Side-chain edits in a minibinder for aldehyde-activating protein

The target is aldehyde-activating protein from Pseudomonadota.

Target sequence: MNGTCLCGTVSLTTGAQKEIGACHCTYCRRWSGGPMLAVHCGPDVTISGQDRISVYQSSDWAERAFCSNCGSHLYYKLLSNGHYFVPAGIFDTTDFELVSQIYIDKKPPYYAFANQTRTMTEQEVIAAYGTPDATSQA

Starting binder sequence: GRRRRERRERRRLIAAAEEFARQFFKRYGKQGKLKAGKRMVRRMSLKQLRENQNRESRLMMAQ

The two are predicted to dock like this:
Amino acid sequence: MNGTCLCGTVSLTTGAQKEIGACHCTYCRRWSGGPMLAVHCGPDVTISGQDRISVYQSSDWAERAFCSNCGSHLYYKLLSNGHYFVPAGIFDTTDFELVSQIYIDKKPPYYAFANQTRTMTEQEVIAAYGTPDATSQA
Amino acid sequence: GRRRRERRERRRLIAAAEEFARQFFKRYGKQGKLKAGKRMVRRMSLKQLRENQNRESRLMMAQ
Repeated sequence: MNGTCLCGTVSLTTGAQKEIGACHCTYCRRWSGGPMLAVHCGPDVTISGQDRISVYQSSDWAERAFCSNCGSHLYYKLLSNGHYFVPAGIFDTTDFELVSQIYIDKKPPYYAFANQTRTMTEQEVIAAYGTPDATSQA
Repeated sequence: GRRRRERRERRRLIAAAEEFARQFFKRYGKQGKLKAGKRMVRRMSLKQLRENQNRESRLMMAQ
């Protein structure tokens, strides 16, 4: 599937994905002007116009990138494994389903999605990663 | 061959998972769990490492 920034200078190509997750954390809201509605694209994202992208390392573990010309937000990239999360709105397709919300405890009171989804608070994220049942046993 | 490709993938996935654990435990003030986290990752099968990478990425999508 293909996406472009608002001015068309930058384009992205990646494999087909159907699911959107919403992140309500303060970093995502400050960056996006609302919750980030992201597609988990994994590591295989091809970018055209790379020299027209500005990259900001927002933490020790993540980069956020945007078009240098129009400011369109292009991706969040997790540095440990190189996985891309791309705002769903830059893709040409709209064939997505909102299936999850993370950091729901950080969501301000002035909006809510009508969609029924699974949710995770920050404490649930910490517990899910720290719980060996899903990882070590698993 | 397939065996060499899988060994490279396994090493890469372990390194990524250990870096994720270091950053996650540092972020949440749980650095004392790092040794156990590394041991857990090093015992995973290749299938478990692939699944774990996707799971970890979704947990840290924010921030």

All structures and binding effects here are computed predictions that only experiments could confirm.

Rate Gly37Tyr, in the binder's second helix: helps, hurts, or neutral? It is predicted to help greatly. Gly37 has no steady contact with the target, whereas the tyrosine rests against target Gly130. A glycine leaves its backbone exposed, which probably gives the flat ring a good surface to cover. Nearby contacts shift too: the backbone of binder Ala21 gains a hydrogen bond to target Tyr129, while binder Lys26 loses its salt bridge to target Asp60. This mutant becomes the parent, the best design so far and the one on which further edits are made.

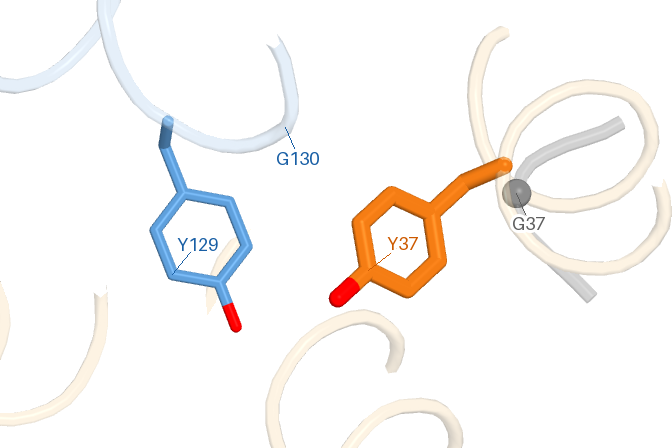
Gly37Tyr beside target Tyr129 and Gly130, with the old side chain in gray, the new one in orange and target residues in blue. The close-ups each come from a single predicted structure, whose polar contacts are dashed; only those that persist from model to model count as bonds in the text.

Is this binder improved by Met40Arg, also in the second helix? It appears not; predicted binding hardly changes. Met40 lies against target Gly130 and Pro132. Arginine keeps the proline contact and forms a hydrogen bond to the glycine's backbone, so one long side chain seems to substitute for another without adding much. The parent keeps Met40.

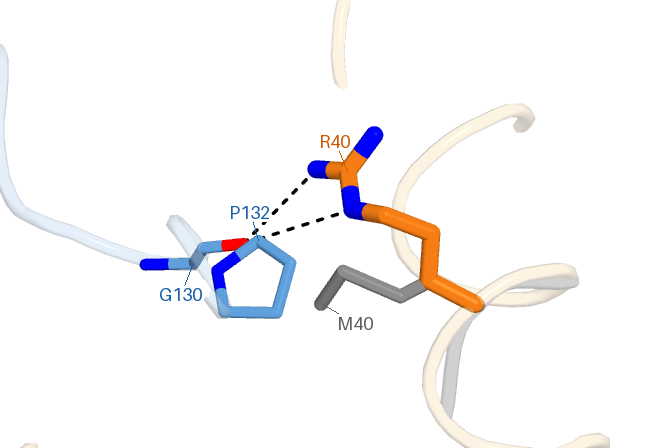
Met40Arg with target Gly130 and Pro132.

Good or bad for binding: Arg55Asn in the third helix together with Met61Phe in the binder's C-terminal loop? Neither good nor bad, by prediction. Asn55 gives up the arginine's hydrogen bond to the backbone of target Ala128. Phe61 keeps the methionine's contacts with target Cys23, Ala38, Tyr76 and Phe85, and trades target Ile102 for Met36. This largely nonpolar pocket seems to accept a ring, although the two edits could be offsetting each other. Neither is kept.

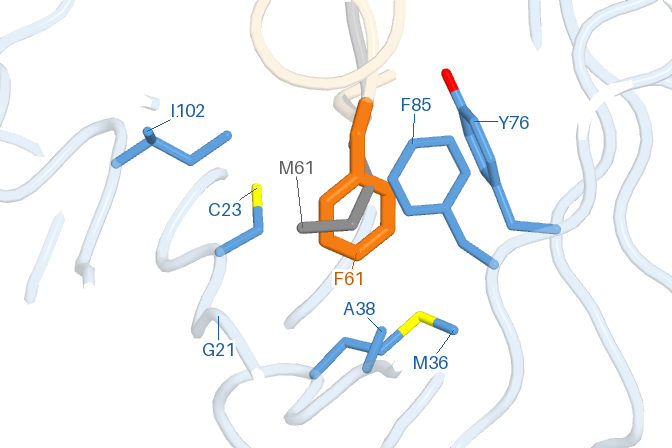
Met61Phe among target Gly21, Cys23, Met36, Ala38, Tyr76, Phe85 and Ile102.

Rate Met61Asn: helps, hurts, or neutral? It hurts predicted binding. Where the methionine reaches across the pocket, asparagine touches only target Phe85, and binder Phe20 also loses contact with target Trp61. A short, polar amide probably leaves the pocket underfilled and is poorly repaid for shedding its water. Met61 stays.

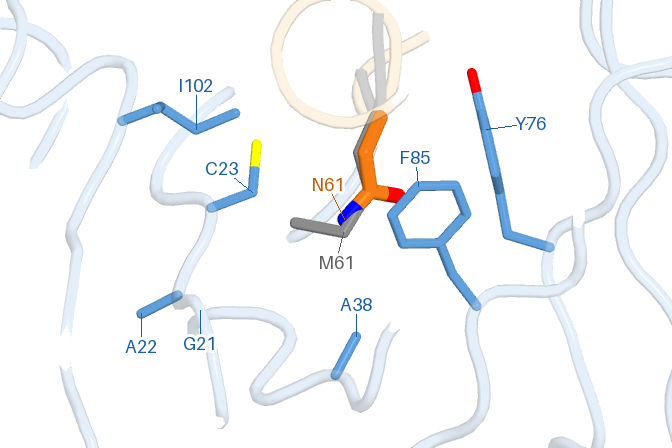
Met61Asn with nearby target residues, including Cys23, Ala38, Tyr76, Phe85 and Ile102.

Is this binder improved by Ala21Trp, in the first helix? It appears not; predicted binding worsens sharply. Tryptophan presses against target Tyr129, but the alanine's backbone hydrogen bond to that residue disappears, as does the contact between binder Phe24 and the same tyrosine. Gains elsewhere, including a hydrogen bond from binder Tyr28 to target Glu122, do not compensate. The bulky ring likely crowds a spot where the helix needs to come close, and the parent retains Ala21.

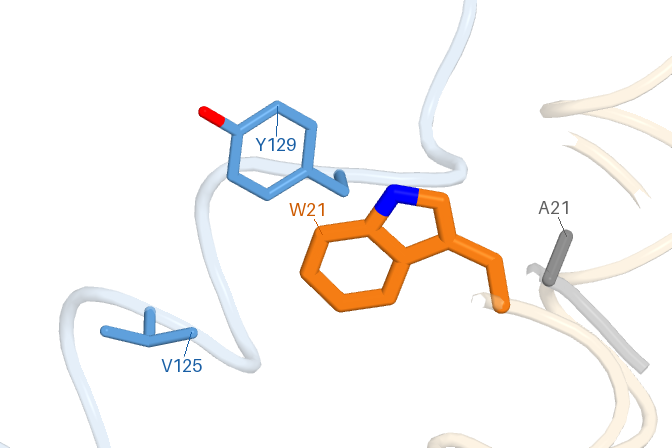
Ala21Trp with target Val125 and Tyr129.

Good or bad for binding: Tyr28Val, late in the first helix? Bad, according to the prediction. Tyr28 forms a hydrogen bond to target Tyr103 and lies along Glu122 and Ile126 on a target helix. Valine keeps only the Ile126 contact, presumably because it has neither the reach nor the hydroxyl to do more. Binder Arg27 picks up a hydrogen bond to target Tyr27, but that is not enough, and the edit is dropped.

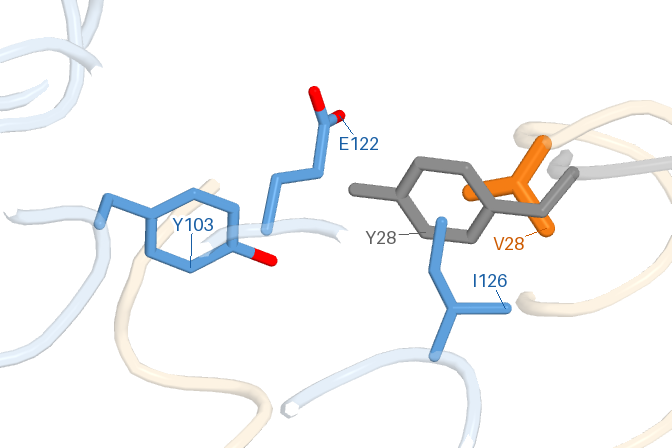
Tyr28Val with target Tyr103, Glu122 and Ile126.

Rate Leu59Glu, in the third helix: helps, hurts, or neutral? It is expected to hurt. Leu59 nestles among target Met120, Val125, Ala128 and Tyr129, while glutamate reaches only Met120. Binder Arg55 and Glu56 also lose their hydrogen bonds to the target backbone. A charge on this hydrophobic patch probably unsettles the neighboring turn of helix as well as its own position. The leucine remains.

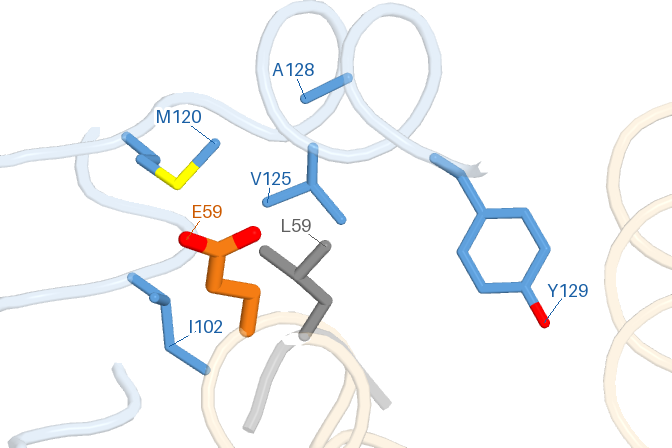
Leu59Glu among target Ile102, Met120, Val125, Ala128 and Tyr129.

Is this binder improved by Met60Phe, at the end of the third helix? It appears not; modelled binding worsens. Met60 touches target Trp61, Leu78 and Tyr129, and its backbone forms hydrogen bonds to target Trp61 and Tyr76. Phenylalanine retains only the Tyr129 contact and the Tyr76 bond. Although other binder residues gain contacts with that same Tyr129, a rigid ring seems unable to follow the space that flexible methionine fills. The parent is unchanged.

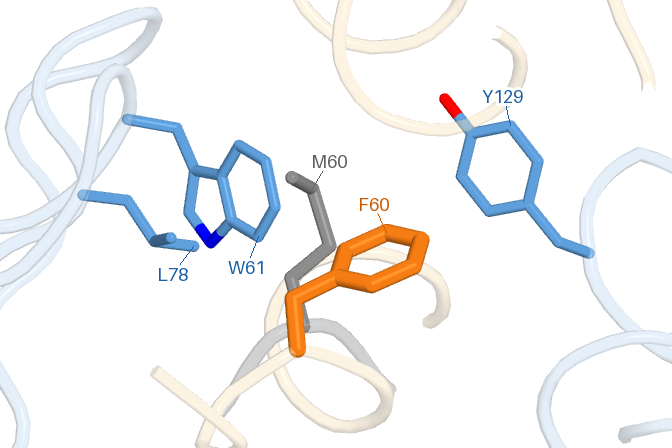
Met60Phe with target Trp61, Leu78 and Tyr129.

Good or bad for binding: Phe24Leu in the first helix together with Met61Leu in the terminal loop? Very bad, by prediction. Leu24 still meets target Tyr129 but loses Ile126, and Leu61 keeps target Cys23, Tyr76 and Phe85 but loses Ala38 and Ile102. The hydrogen bond from the backbone of binder Ala21 goes as well. Both edits preserve hydrophobic character, so reach and shape seem to matter, but the blame cannot be divided between them. Both are discarded.

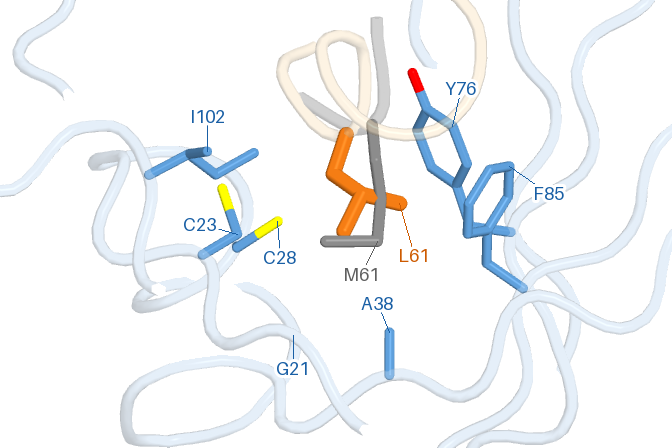
Met61Leu with nearby target residues, including Cys23, Ala38, Tyr76, Phe85 and Ile102.

Rate Gln53Asp, in the third helix: helps, hurts, or neutral? It helps predicted binding. Gln53 touches target Asn81 and His83 but forms a hydrogen bond only to the histidine. Aspartate bonds to both, and binder Ser57, a turn away, gains its own hydrogen bond to that histidine. The shorter side chain may place its two accepting oxygens well for this polar patch. Binder Met61 loses contact with target Ile102, evidently an affordable loss. This mutant is the new parent, carrying Tyr37 and Asp53.

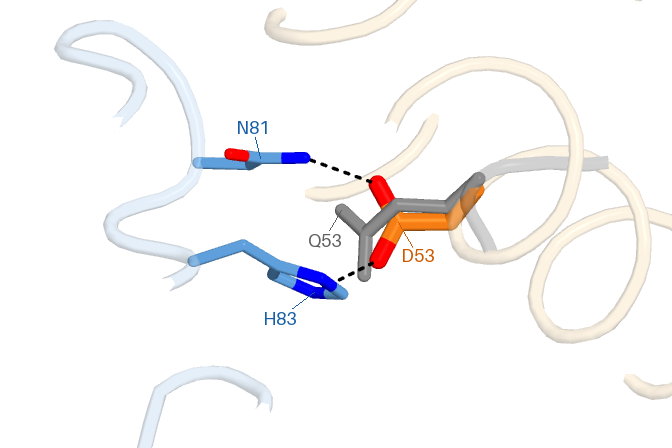
Gln53Asp with target Asn81 and His83.

Is this binder improved by Ala21Val, in the first helix? It appears not; computed binding worsens. Like tryptophan, valine touches target Tyr129 at the expense of the backbone hydrogen bond, and this time binder Phe25 loses contact with that tyrosine. The penalty is milder than for tryptophan, which fits the idea of a tight space where even modest bulk interferes. Ala21 stays.

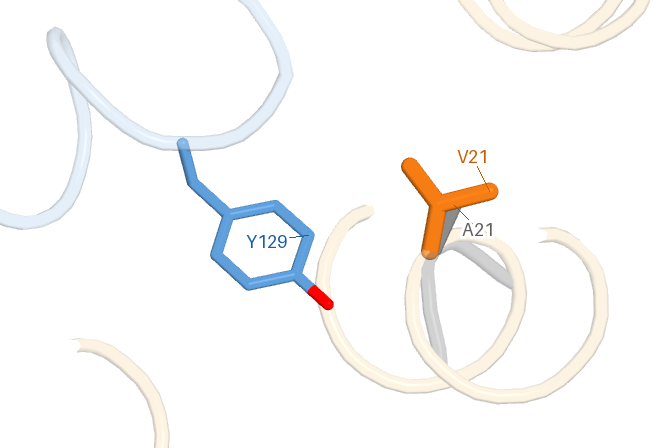
Ala21Val beside target Tyr129.

Good or bad for binding: Gln23Leu, in the first helix? Neither, as far as the prediction shows. Both side chains lie against target Asp60 and Trp61, but leucine cannot make the glutamine's hydrogen bond to the backbone of Asp60. A more hydrophobic surface beside the tryptophan may balance that loss. The parent keeps its glutamine.

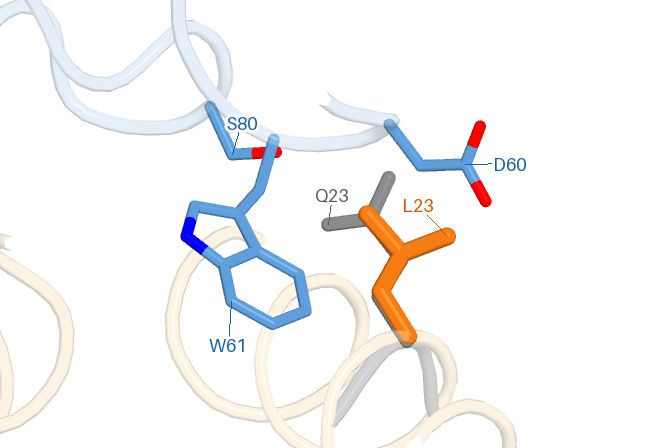
Gln23Leu with target Asp60, Trp61 and Ser80.

Rate Arg27Lys in the first helix together with Asn52Asp in the third: helps, hurts, or neutral? The pair is predicted to hurt. Lysine touches target Trp61 as arginine does, and binder residue 52 only grazes target Pro132 in either form, so the direct contacts do not explain the result. Elsewhere, binder Met60 loses its backbone hydrogen bond to target Trp61, and binder Arg55 parts from target Pro132. Neither edit can be singled out, and neither is kept.

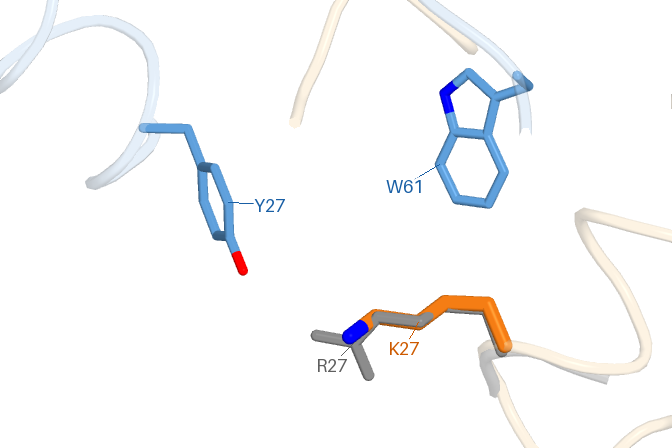
Arg27Lys with target Tyr27 and Trp61.

Is this binder improved by Phe20Ser together with Gln23Leu, both in the first helix? It appears so; predicted binding strengthens. Phe20 spreads over target Trp61, Leu78, Ser80 and Asn81, whereas serine simply forms a hydrogen bond to Ser80. Leu23 again sits against target Asp60 and Trp61. Farther off, hydrogen bonds appear from binder Tyr28 to target Tyr103 and from binder Arg55 to the backbone of target Thr131.

Since Gln23Leu alone is neutral in the same parent, the gain points to Phe20Ser, either by itself or in concert with the leucine. A small polar residue may suit the target's polar loop and let the helix settle better. Both edits pass into the new parent.

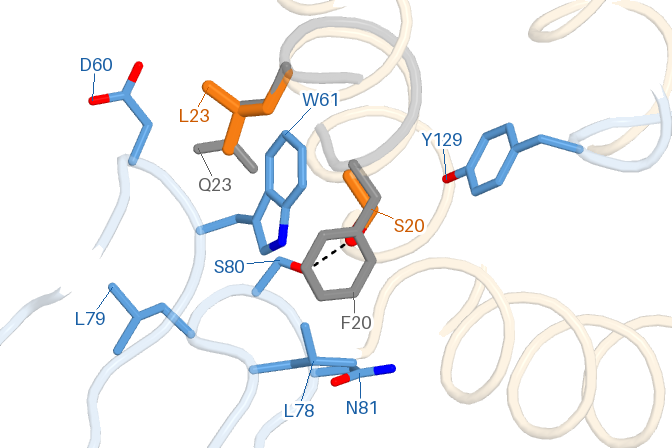
Phe20Ser and Gln23Leu with target Asp60, Trp61, Leu78, Leu79, Ser80, Asn81 and Tyr129.

Good or bad for binding: Gln48Glu, in the third helix? Neither good nor bad in the prediction. Gln48 only brushes target Gln137, and glutamate has no lasting contact, so the added charge probably faces solvent. Binder Ser20 loses its hydrogen bond to target Ser80 at no clear cost, which suggests that this bond alone does not account for the serine's value. The edit is not carried forward.

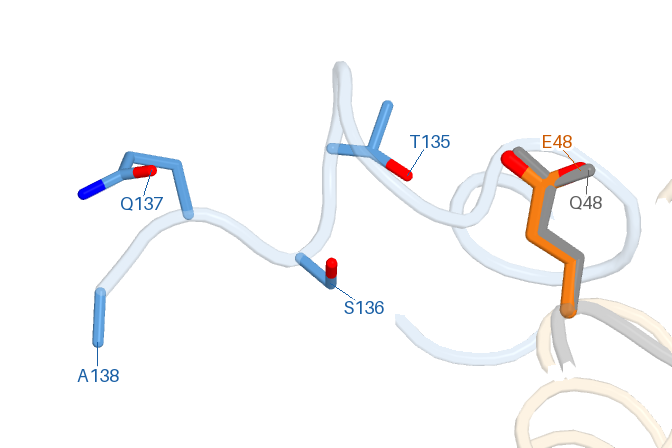
Gln48Glu with target Thr135, Ser136, Gln137 and Ala138.

Rate Arg55Lys, in the third helix: helps, hurts, or neutral? It is predicted to be neutral. Lysine reproduces the arginine's hydrogen bonds to the backbone of target Ala128 and Thr131. Both are long, positively charged donors, and the backbone oxygens seem to accept either. The parent retains Arg55.

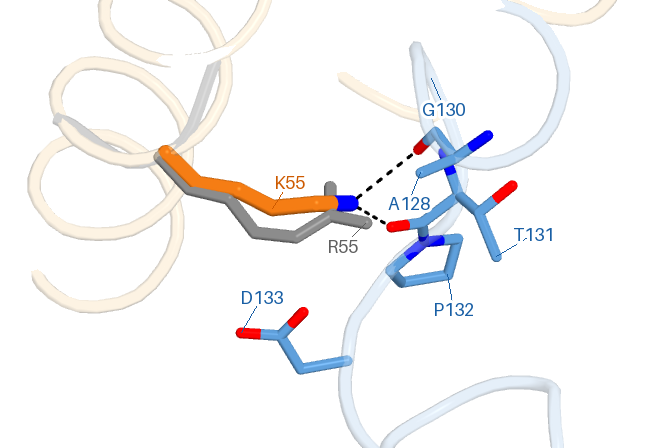
Arg55Lys with target Ala128, Gly130, Thr131, Pro132 and Asp133.

Is this binder improved by Phe24Arg, in the first helix? It appears not; predicted binding worsens. Phe24 sits among target Trp61, Ile126 and Tyr129. Arginine stays in touch with the two aromatic residues but loses the isoleucine. Binder Tyr28 also loses its hydrogen bond to target Tyr103, and binder Leu59 its contact with target Tyr129. A charged group probably disturbs a cluster better served by a nonpolar ring, and Phe24 stays.

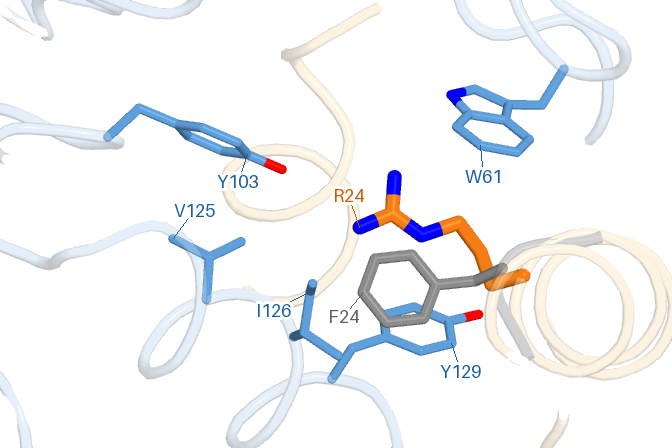
Phe24Arg among target Trp61, Tyr103, Val125, Ile126 and Tyr129.

The best design in the series combines Phe20Ser, Gln23Leu, Gly37Tyr and Gln53Asp. It is predicted to bind far better than the starting binder, and its interface is modelled with confidence.

Final binder sequence: GRRRRERRERRRLIAAAEESARLFFKRYGKQGKLKAYKRMVRRMSLKQLRENDNRESRLMMAQ

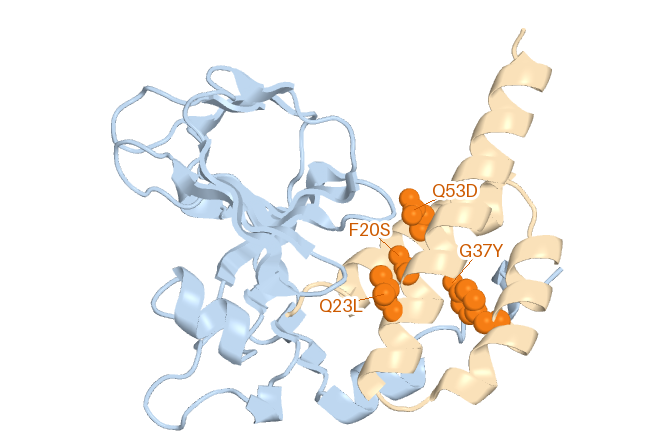
The whole final complex, with the target in pale blue, the binder in pale orange and side chains that differ from the start as orange spheres.

The predictions favor a hydrophobic center with closely matched shapes. On the binder's first helix, that means Phe24 against target Trp61, Ile126 and Tyr129, Tyr28 reaching to target Tyr103, and a small Ala21 that lets the backbone approach target Tyr129. At the binder's far end, it means Leu59 on the patch around target Val125, flexible Met60 beside target Trp61 and Leu78, and Met61, or possibly phenylalanine, in the pocket lined by target Cys23, Ala38, Tyr76 and Phe85.

Around that center, they favor a tyrosine at binder position 37 over target Gly130, an aspartate at 53 to pair with target Asn81 and His83, and a serine at 20, tested only alongside Leu23. Binder positions 23, 40, 48 and 55 tolerate the alternatives tried. The predictions argue against added bulk at 21, charge at 24 or 59, a short side chain at 28, a rigid ring at 60 and a small polar residue at 61. They also disfavor leucines at 24 and 61 together, and Lys27 paired with Asp52, however conservative those edits look.